# Minibinder mutations at the surface of ribosomal protein bL21

How can a helix grip a surface of strands and loops, where nonpolar side chains lie among charged groups and backbone atoms? Any polar group it covers gives up water and needs a replacement partner. Here a 90-residue minibinder meets that problem on large ribosomal subunit protein bL21 from Eubacteriales.

Target sequence: MYAVLKTGGKQYRVQEGDVIYVEKLDAEVDSTVELEEVLAVGTDAGIKVGAPVVAGAKVVAKVAAQGKAKKVIVFKYKAKKDYRRKNGHRQPYTKLVIEKIEA

Starting binder: GAEDVIRIAAGINRVEEIIAELRRVVAGMGSPRAERLIRELEAALERIAEHYIAAQVRGGLTRRDVEELSRDIRRTFDRARRLVEEFRRQ

The predicted pose of the binder on its target:
């Protein structure tokens, strides 16, 4: 069984036991969060999609860490190669361990 | 609009249901042809679901999304329904 969840404007296809890195959530490390914006649930037999969310579905996850990742720097290859921000700016993230998919 | 979202989601879920019915109808036949046809339908449903989910992540369905999804859903459902009817006669 897997779920497609949306958080921070991005989608994640997850199964129980997965580790994902999402846009920062306001939650304490070692706490549990419930992610209710479940766009789809799938099994070996097929997929069920929501309108837009699957009613009654949620993903239970443990907050494993709060941190910052280096920004991805994208520059146009044939333009100024040095026209970019320095890597000193980090993007906040939350590391989640997926514990349960309730559907 | 919200009416389009409800209708498209229901359509996708109906396609899933008819494909699941087709799998039950052909269960135990051992037909490579039946398996191939079902895999093609499942791939089509996967592409439809991915399109719908991506549009929802982007903030909702455009008019073009609705038109394309509706067409693809109808085509896939009709194909699956005809196959259910065909294999039930066997």

All structures are predicted, and the binding outcomes are computed from their interfaces rather than measured. Each candidate carries one binder mutation and is compared with the baseline, the best design so far. Residues belong to the binder unless assigned to the target.

## p.Glu46Met

Glu46 sits in helix 2 of the starting design, which has no reliably modelled binding pose. Is p.Glu46Met a predicted gain-of-affinity substitution?

Prediction: Yes, affinity improves greatly, and this candidate becomes the baseline. Met46 rests against target Ile47, whose hydrocarbon side chain probably suits a flexible nonpolar neighbour better than a carboxylate.

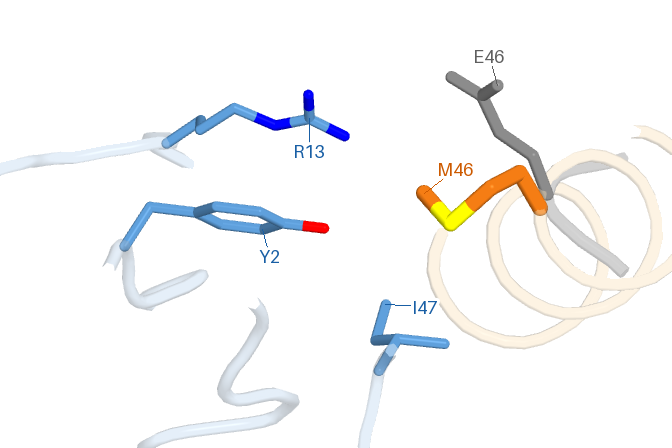
Close-up of p.Glu46Met, with the old side chain gray, the new one orange, and target Tyr2, Arg13 and Ile47 blue. In every panel, a dashed line is a polar contact in that particular model; the description keeps to bonds found in a majority of the models.

## p.Ala9Leu

Ala9, in helix 1, lies against target Ala51. Is p.Ala9Leu favourable or unfavourable for modelled binding?

Prediction: Strongly unfavourable. The binder can no longer be placed with confidence, perhaps because leucine needs more room than this target loop allows.

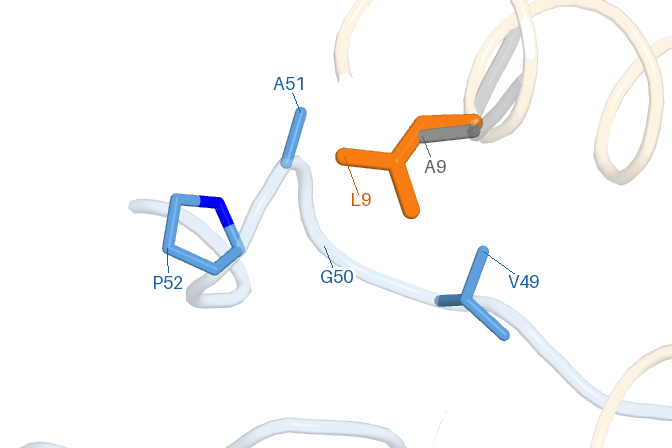
p.Ala9Leu laid onto the baseline pose, with target Val49, Gly50, Ala51 and Pro52.

## p.Ala9Pro

Proline now replaces the same alanine beside target Ala51. Relative to the baseline, would p.Ala9Pro be expected to raise or lower binding?

Prediction: Lower it sharply, most likely. No dependable pose emerges. Proline lacks a backbone amide hydrogen and may distort helix 1.

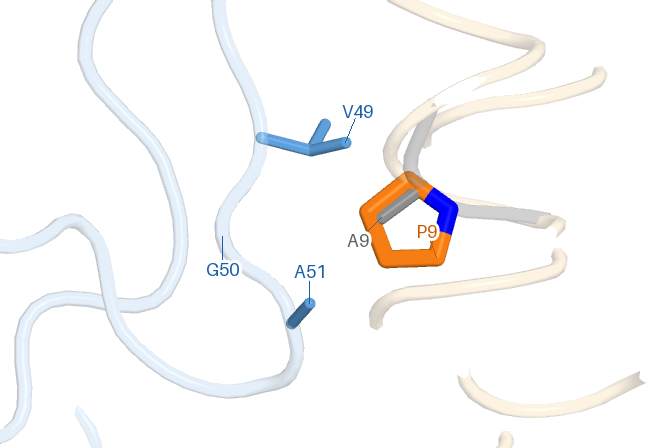
p.Ala9Pro overlaid on the baseline pose, with target Val49, Gly50 and Ala51.

## p.Tyr52Val

Tyr52, in helix 2, contacts target Val49 and hydrogen-bonds to the backbone of target Gly50. Is the p.Tyr52Val candidate a poorer predicted binder than the baseline?

Prediction: Yes, a far poorer one, with no reliable pose. Valine has neither the ring's reach nor its hydroxyl, so both interactions are probably forfeited.

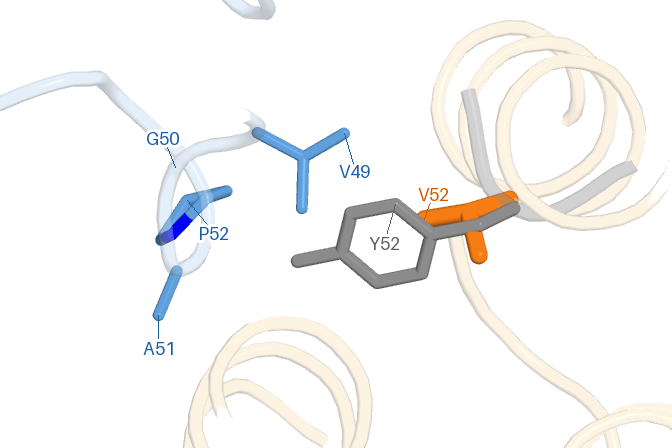
p.Tyr52Val superimposed on the baseline pose, with target Val49, Gly50, Ala51 and Pro52.

## p.Ile12Asn

Ile12, in helix 1, packs against target Val49. Is p.Ile12Asn expected to bring a gain in affinity?

Prediction: No, it greatly reduces affinity, and the binder's placement becomes uncertain. A polar amide is presumably a poor substitute for hydrocarbon against valine.

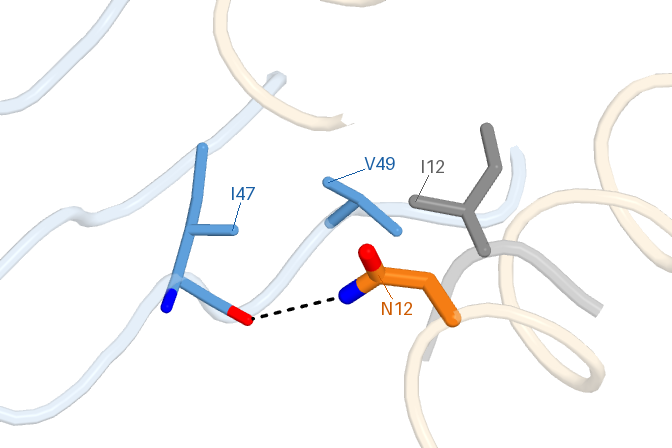
p.Ile12Asn with target Ile47 and Val49.

## p.Gln56Ile

Gln56, in helix 2, meets target Pro52. Is p.Gln56Ile favourable or unfavourable for predicted binding?

Prediction: Highly favourable, and the mutation joins Met46 in the baseline. Ile56 keeps the proline contact and adds target Leu39, plausibly linking two nonpolar surfaces without burying an amide.

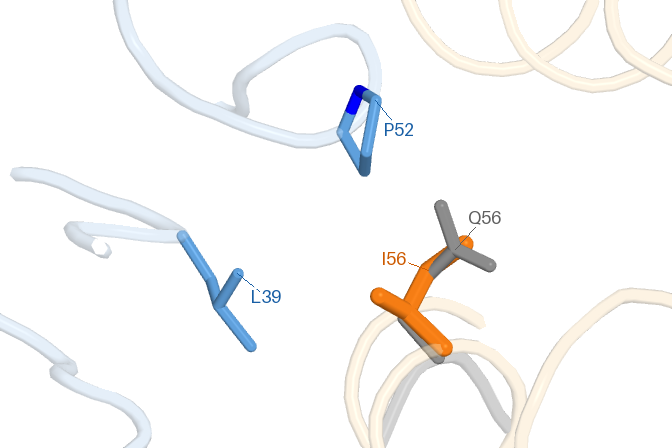
p.Gln56Ile with target Leu39 and Pro52.

## p.Ala9Glu

Ala9 still sits against target Ala51. Would p.Ala9Glu be expected to raise or lower binding relative to the baseline?

Prediction: Lower it greatly, most likely. No convincing pose remains. Glutamate adds bulk and charge where, judging also from leucine, there may be room for little beyond a methyl group.

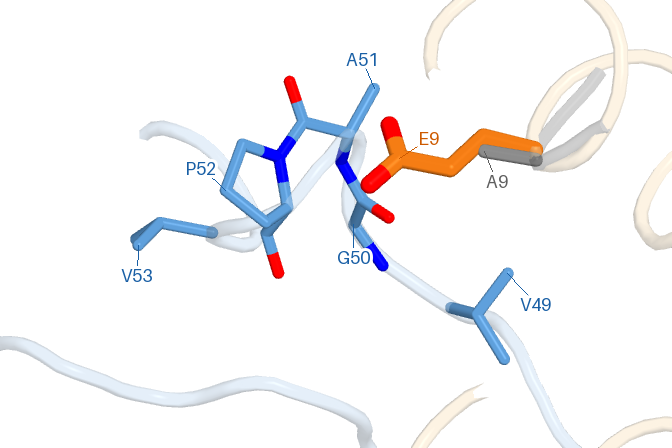
p.Ala9Glu laid onto the baseline pose, with target Val49 through Val53.

## p.Tyr52Leu

Leucine replaces the tyrosine that touches target Val49 and bonds to the backbone of target Gly50. Is p.Tyr52Leu modelled as a poorer binder than the baseline?

Prediction: Yes, much poorer, and its pose is unresolved. As with valine, nonpolar character alone seems insufficient, though neither candidate separates the ring's contribution from the hydroxyl's.

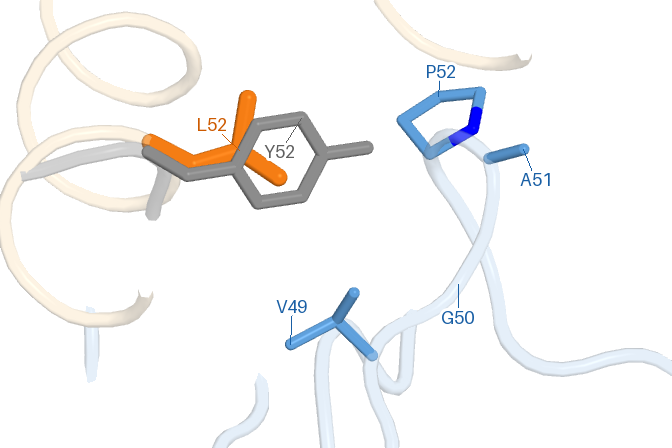
p.Tyr52Leu overlaid on the baseline pose, with target Val49, Gly50, Ala51 and Pro52.

## p.Met46Tyr

Met46 leans on target Ile47. Is p.Met46Tyr a computed gain-of-affinity substitution?

Prediction: No, it reduces affinity. Tyr46 contacts target Gly46 and Ile47 and hydrogen-bonds to the target backbone at Thr43 and Gly46. These added contacts do not explain the decline; the rigid ring may fit less comfortably than methionine.

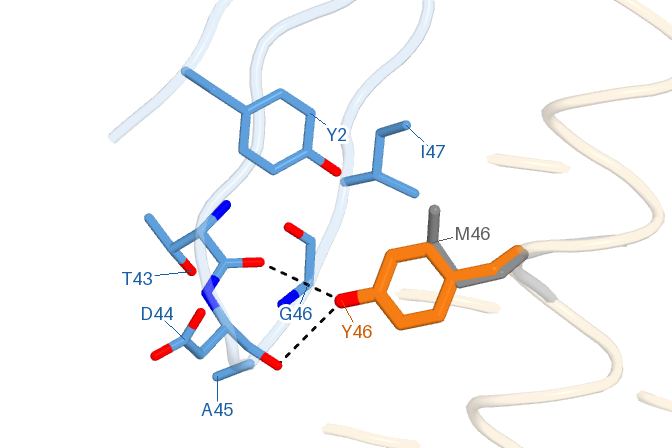
p.Met46Tyr with target Tyr2 and Thr43 through Ile47.

## p.Glu16Ser

Glu16, in helix 1, lies against target Gly46. Is p.Glu16Ser favourable or unfavourable for computed binding?

Prediction: Favourable, and Ser16 is carried forward. It contacts target Ile47 and hydrogen-bonds to that residue's backbone, while binder Ala49 loses its packing there. A short hydroxyl side chain probably suits this close approach to the strand better than a long, charged one.

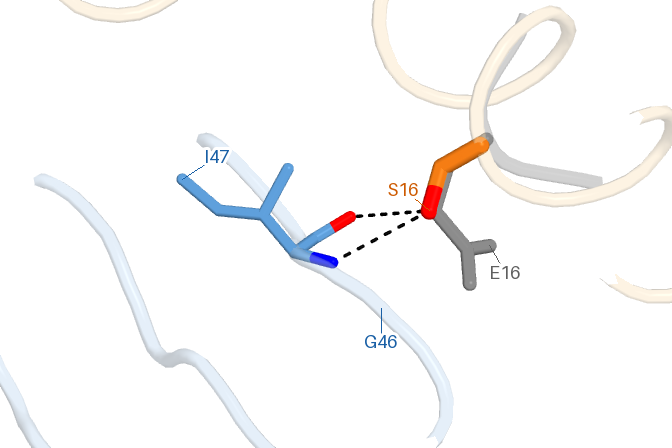
p.Glu16Ser with target Gly46 and Ile47.

## p.Val5Trp

Val5, early in helix 1, touches target Ala51 and Pro52. Relative to the baseline, would p.Val5Trp be expected to raise or lower binding?

Prediction: Most likely lower it by a wide margin. Trp5 retains only the alanine contact, suggesting that the large indole cannot nestle against the loop as valine does.

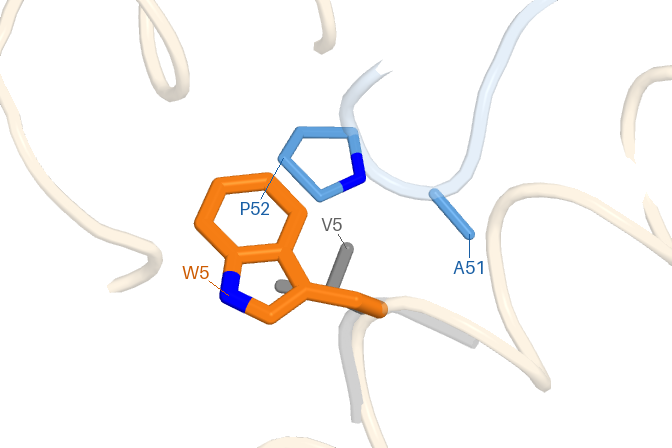
p.Val5Trp with target Ala51 and Pro52.

## p.Met46Lys

Lysine takes the place of the methionine resting on target Ile47. Is the p.Met46Lys candidate a poorer predicted binder than the baseline?

Prediction: Yes, far poorer. Lys46 loses that packing and brings a positive charge near target Arg13. Repulsion probably contributes, but glutamate also fares badly here, so the underlying preference appears to be for a nonpolar side chain.

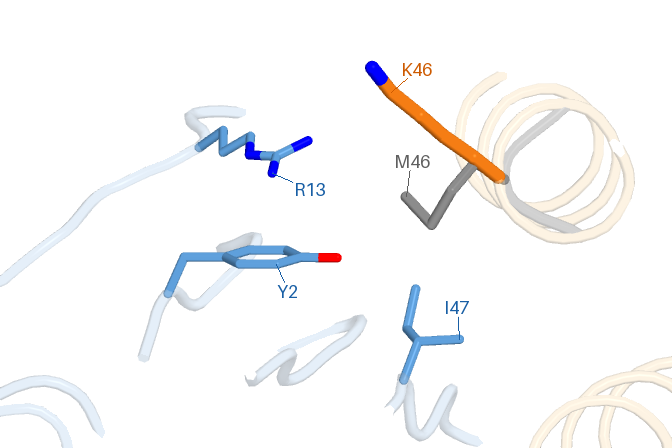
p.Met46Lys with target Tyr2, Arg13 and Ile47.

## p.Asn13Val

Asn13, in helix 1, contacts target Lys48 and hydrogen-bonds to the backbone of target Val49. Is p.Asn13Val predicted to increase affinity?

Prediction: No, affinity falls steeply. Val13 makes no consistent target contact, and binder Met46 loses its hold on target Ile47. The amide's hydrogen bond, which valine cannot supply, may help position both helices.

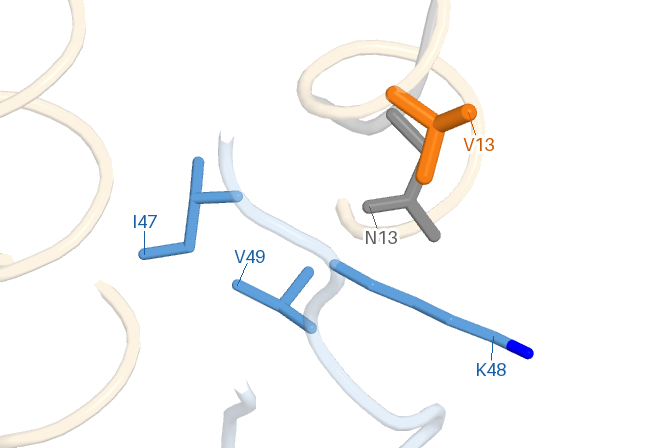
p.Asn13Val with target Ile47, Lys48 and Val49.

## p.Leu45Lys

Leu45, in helix 2, packs against target Ile47. Is p.Leu45Lys favourable or unfavourable for modelled binding?

Prediction: Unfavourable. Lys45 still meets target Ile47, and binder Ala49 regains its packing there, so the contacts leave the loss unexplained. Placing a charge beside a nonpolar patch is one possible cost.

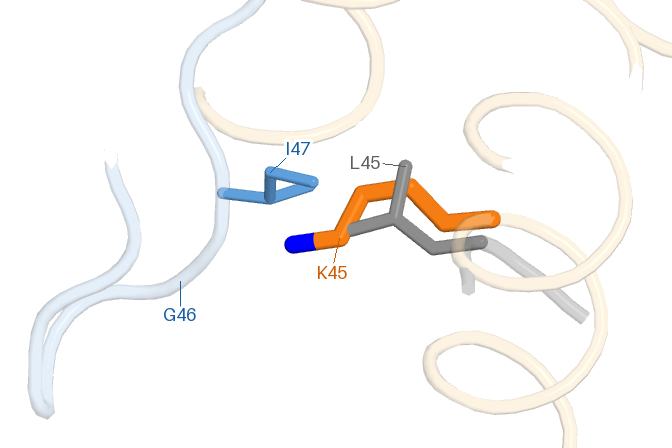
p.Leu45Lys with target Gly46 and Ile47.

## p.Glu50Asp

Glu50, in helix 2, has no persistent contact with the target. Would p.Glu50Asp be expected to raise or lower binding?

Prediction: Neither; binding likely stays about the same, and the baseline keeps glutamate. Asp50 also lacks a steady partner, so shortening the side chain while preserving its charge probably matters little.

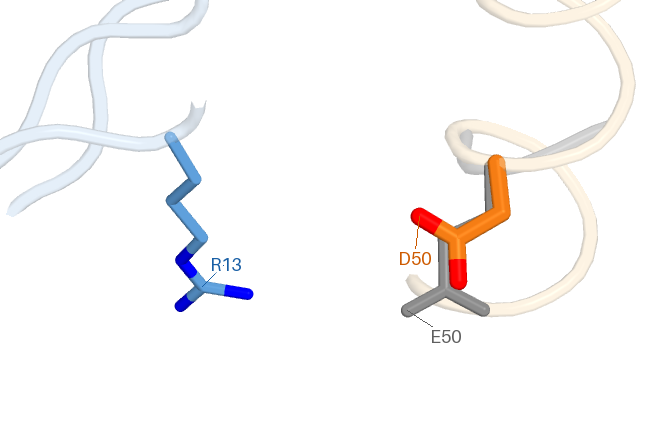
p.Glu50Asp with target Arg13.

## p.Ile6Ala

Ile6, in helix 1, only grazes target Ala51. Is p.Ile6Ala modelled as a poorer binder than the baseline?

Prediction: No, a roughly equivalent one, and the mutation is not kept. Ala6 brushes the same residue, suggesting a peripheral position where extra bulk adds little.

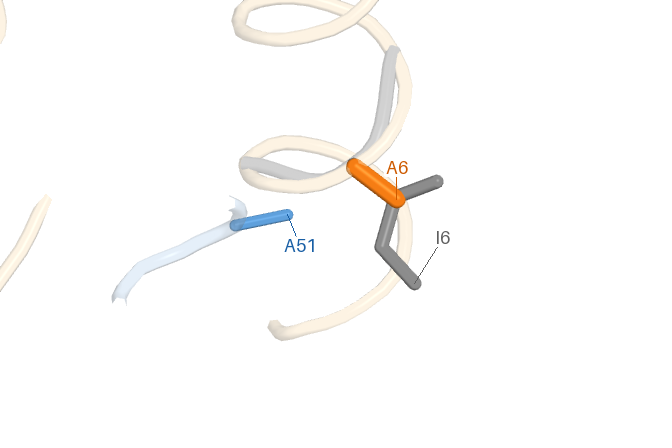
p.Ile6Ala with target Ala51.

## p.Ala49Val

Binder Ala49, in helix 2, makes only glancing contact with target Ile47 and Val49. Is p.Ala49Val a predicted gain-of-affinity substitution?

Prediction: No, affinity is essentially unchanged, and alanine stays. The new valine packs against both residues, but binder Ile53 shifts from target Val4 to target Leu39, and binder Val57 loses target Gln11. Gains and losses may cancel.

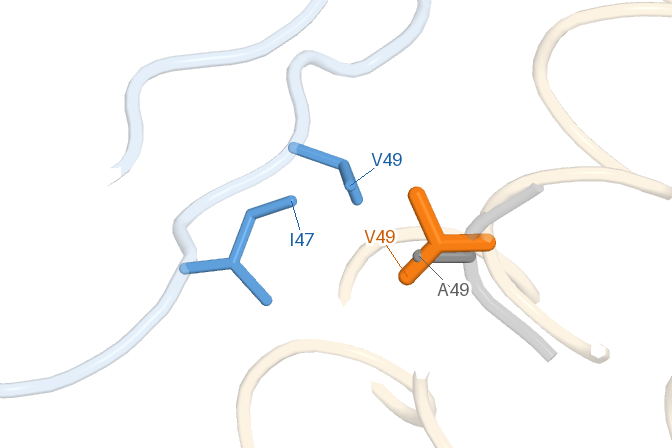
p.Ala49Val with target Ile47 and Val49.

## p.Leu45Phe

Phenylalanine replaces the leucine lying against target Ile47. Is p.Leu45Phe favourable or unfavourable for predicted binding?

Prediction: Unfavourable, so leucine remains. Phe45 touches the same residue, leaving no clear cause in the contacts. Taken with lysine, this suggests that leucine's shape matters as well as its nonpolar character.

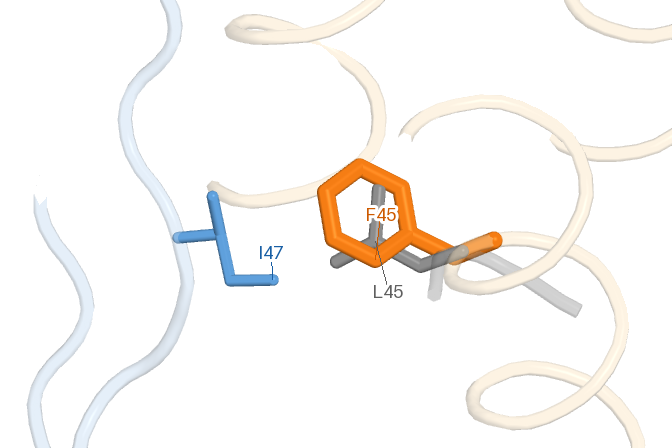
p.Leu45Phe with target Ile47.

## What this target wants from a binder

The best design overall is p.Glu16Ser + p.Glu46Met + p.Gln56Ile. It has a confidently modelled interface and is predicted to bind far better than the starting design.

Final binder: GAEDVIRIAAGINRVSEIIAELRRVVAGMGSPRAERLIRELEAALMRIAEHYIAAIVRGGLTRRDVEELSRDIRRTFDRARRLVEEFRRQ

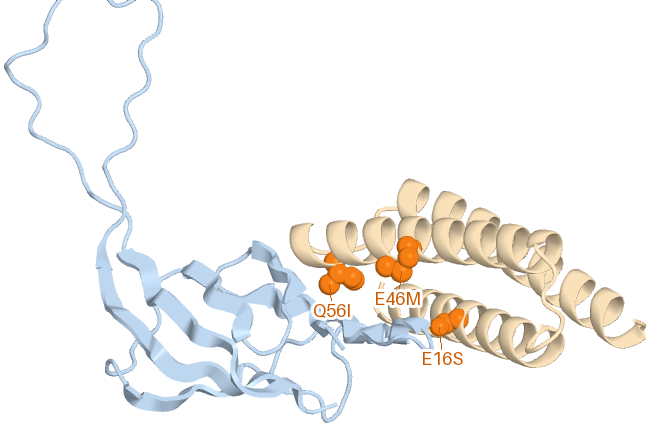
The whole final complex, with the target pale blue, the binder pale orange, and side chains that differ from the start as orange spheres.

The predictions favour well-fitted nonpolar side chains along both helices. Binder Leu45 and Met46 cover target Ile47, binder Ile12 meets target Val49, and binder Ile56 spans target Leu39 and Pro52. Compact Val5 and Ala9 suit the loop around target Ala51. Binder Ile53 and Val57 extend the interface to target Val4 and Gln11, although no candidate tests them directly.

They also favour neutral polar groups that reach the target's backbone: binder Ser16, Asn13 and Tyr52 hydrogen-bond to target Ile47, Val49 and Gly50, respectively. Binder positions 6, 49 and 50 each tolerate the one replacement tried.

To preserve predicted binding, avoid bulk at binder positions 5 and 9, proline or glutamate at 9, a polar amide at 12, and charged or aromatic side chains at 45 and 46. Avoid also trading Asn13 or Tyr52 for an aliphatic residue, since the predictions favour keeping these backbone hydrogen bonds alongside the nonpolar packing.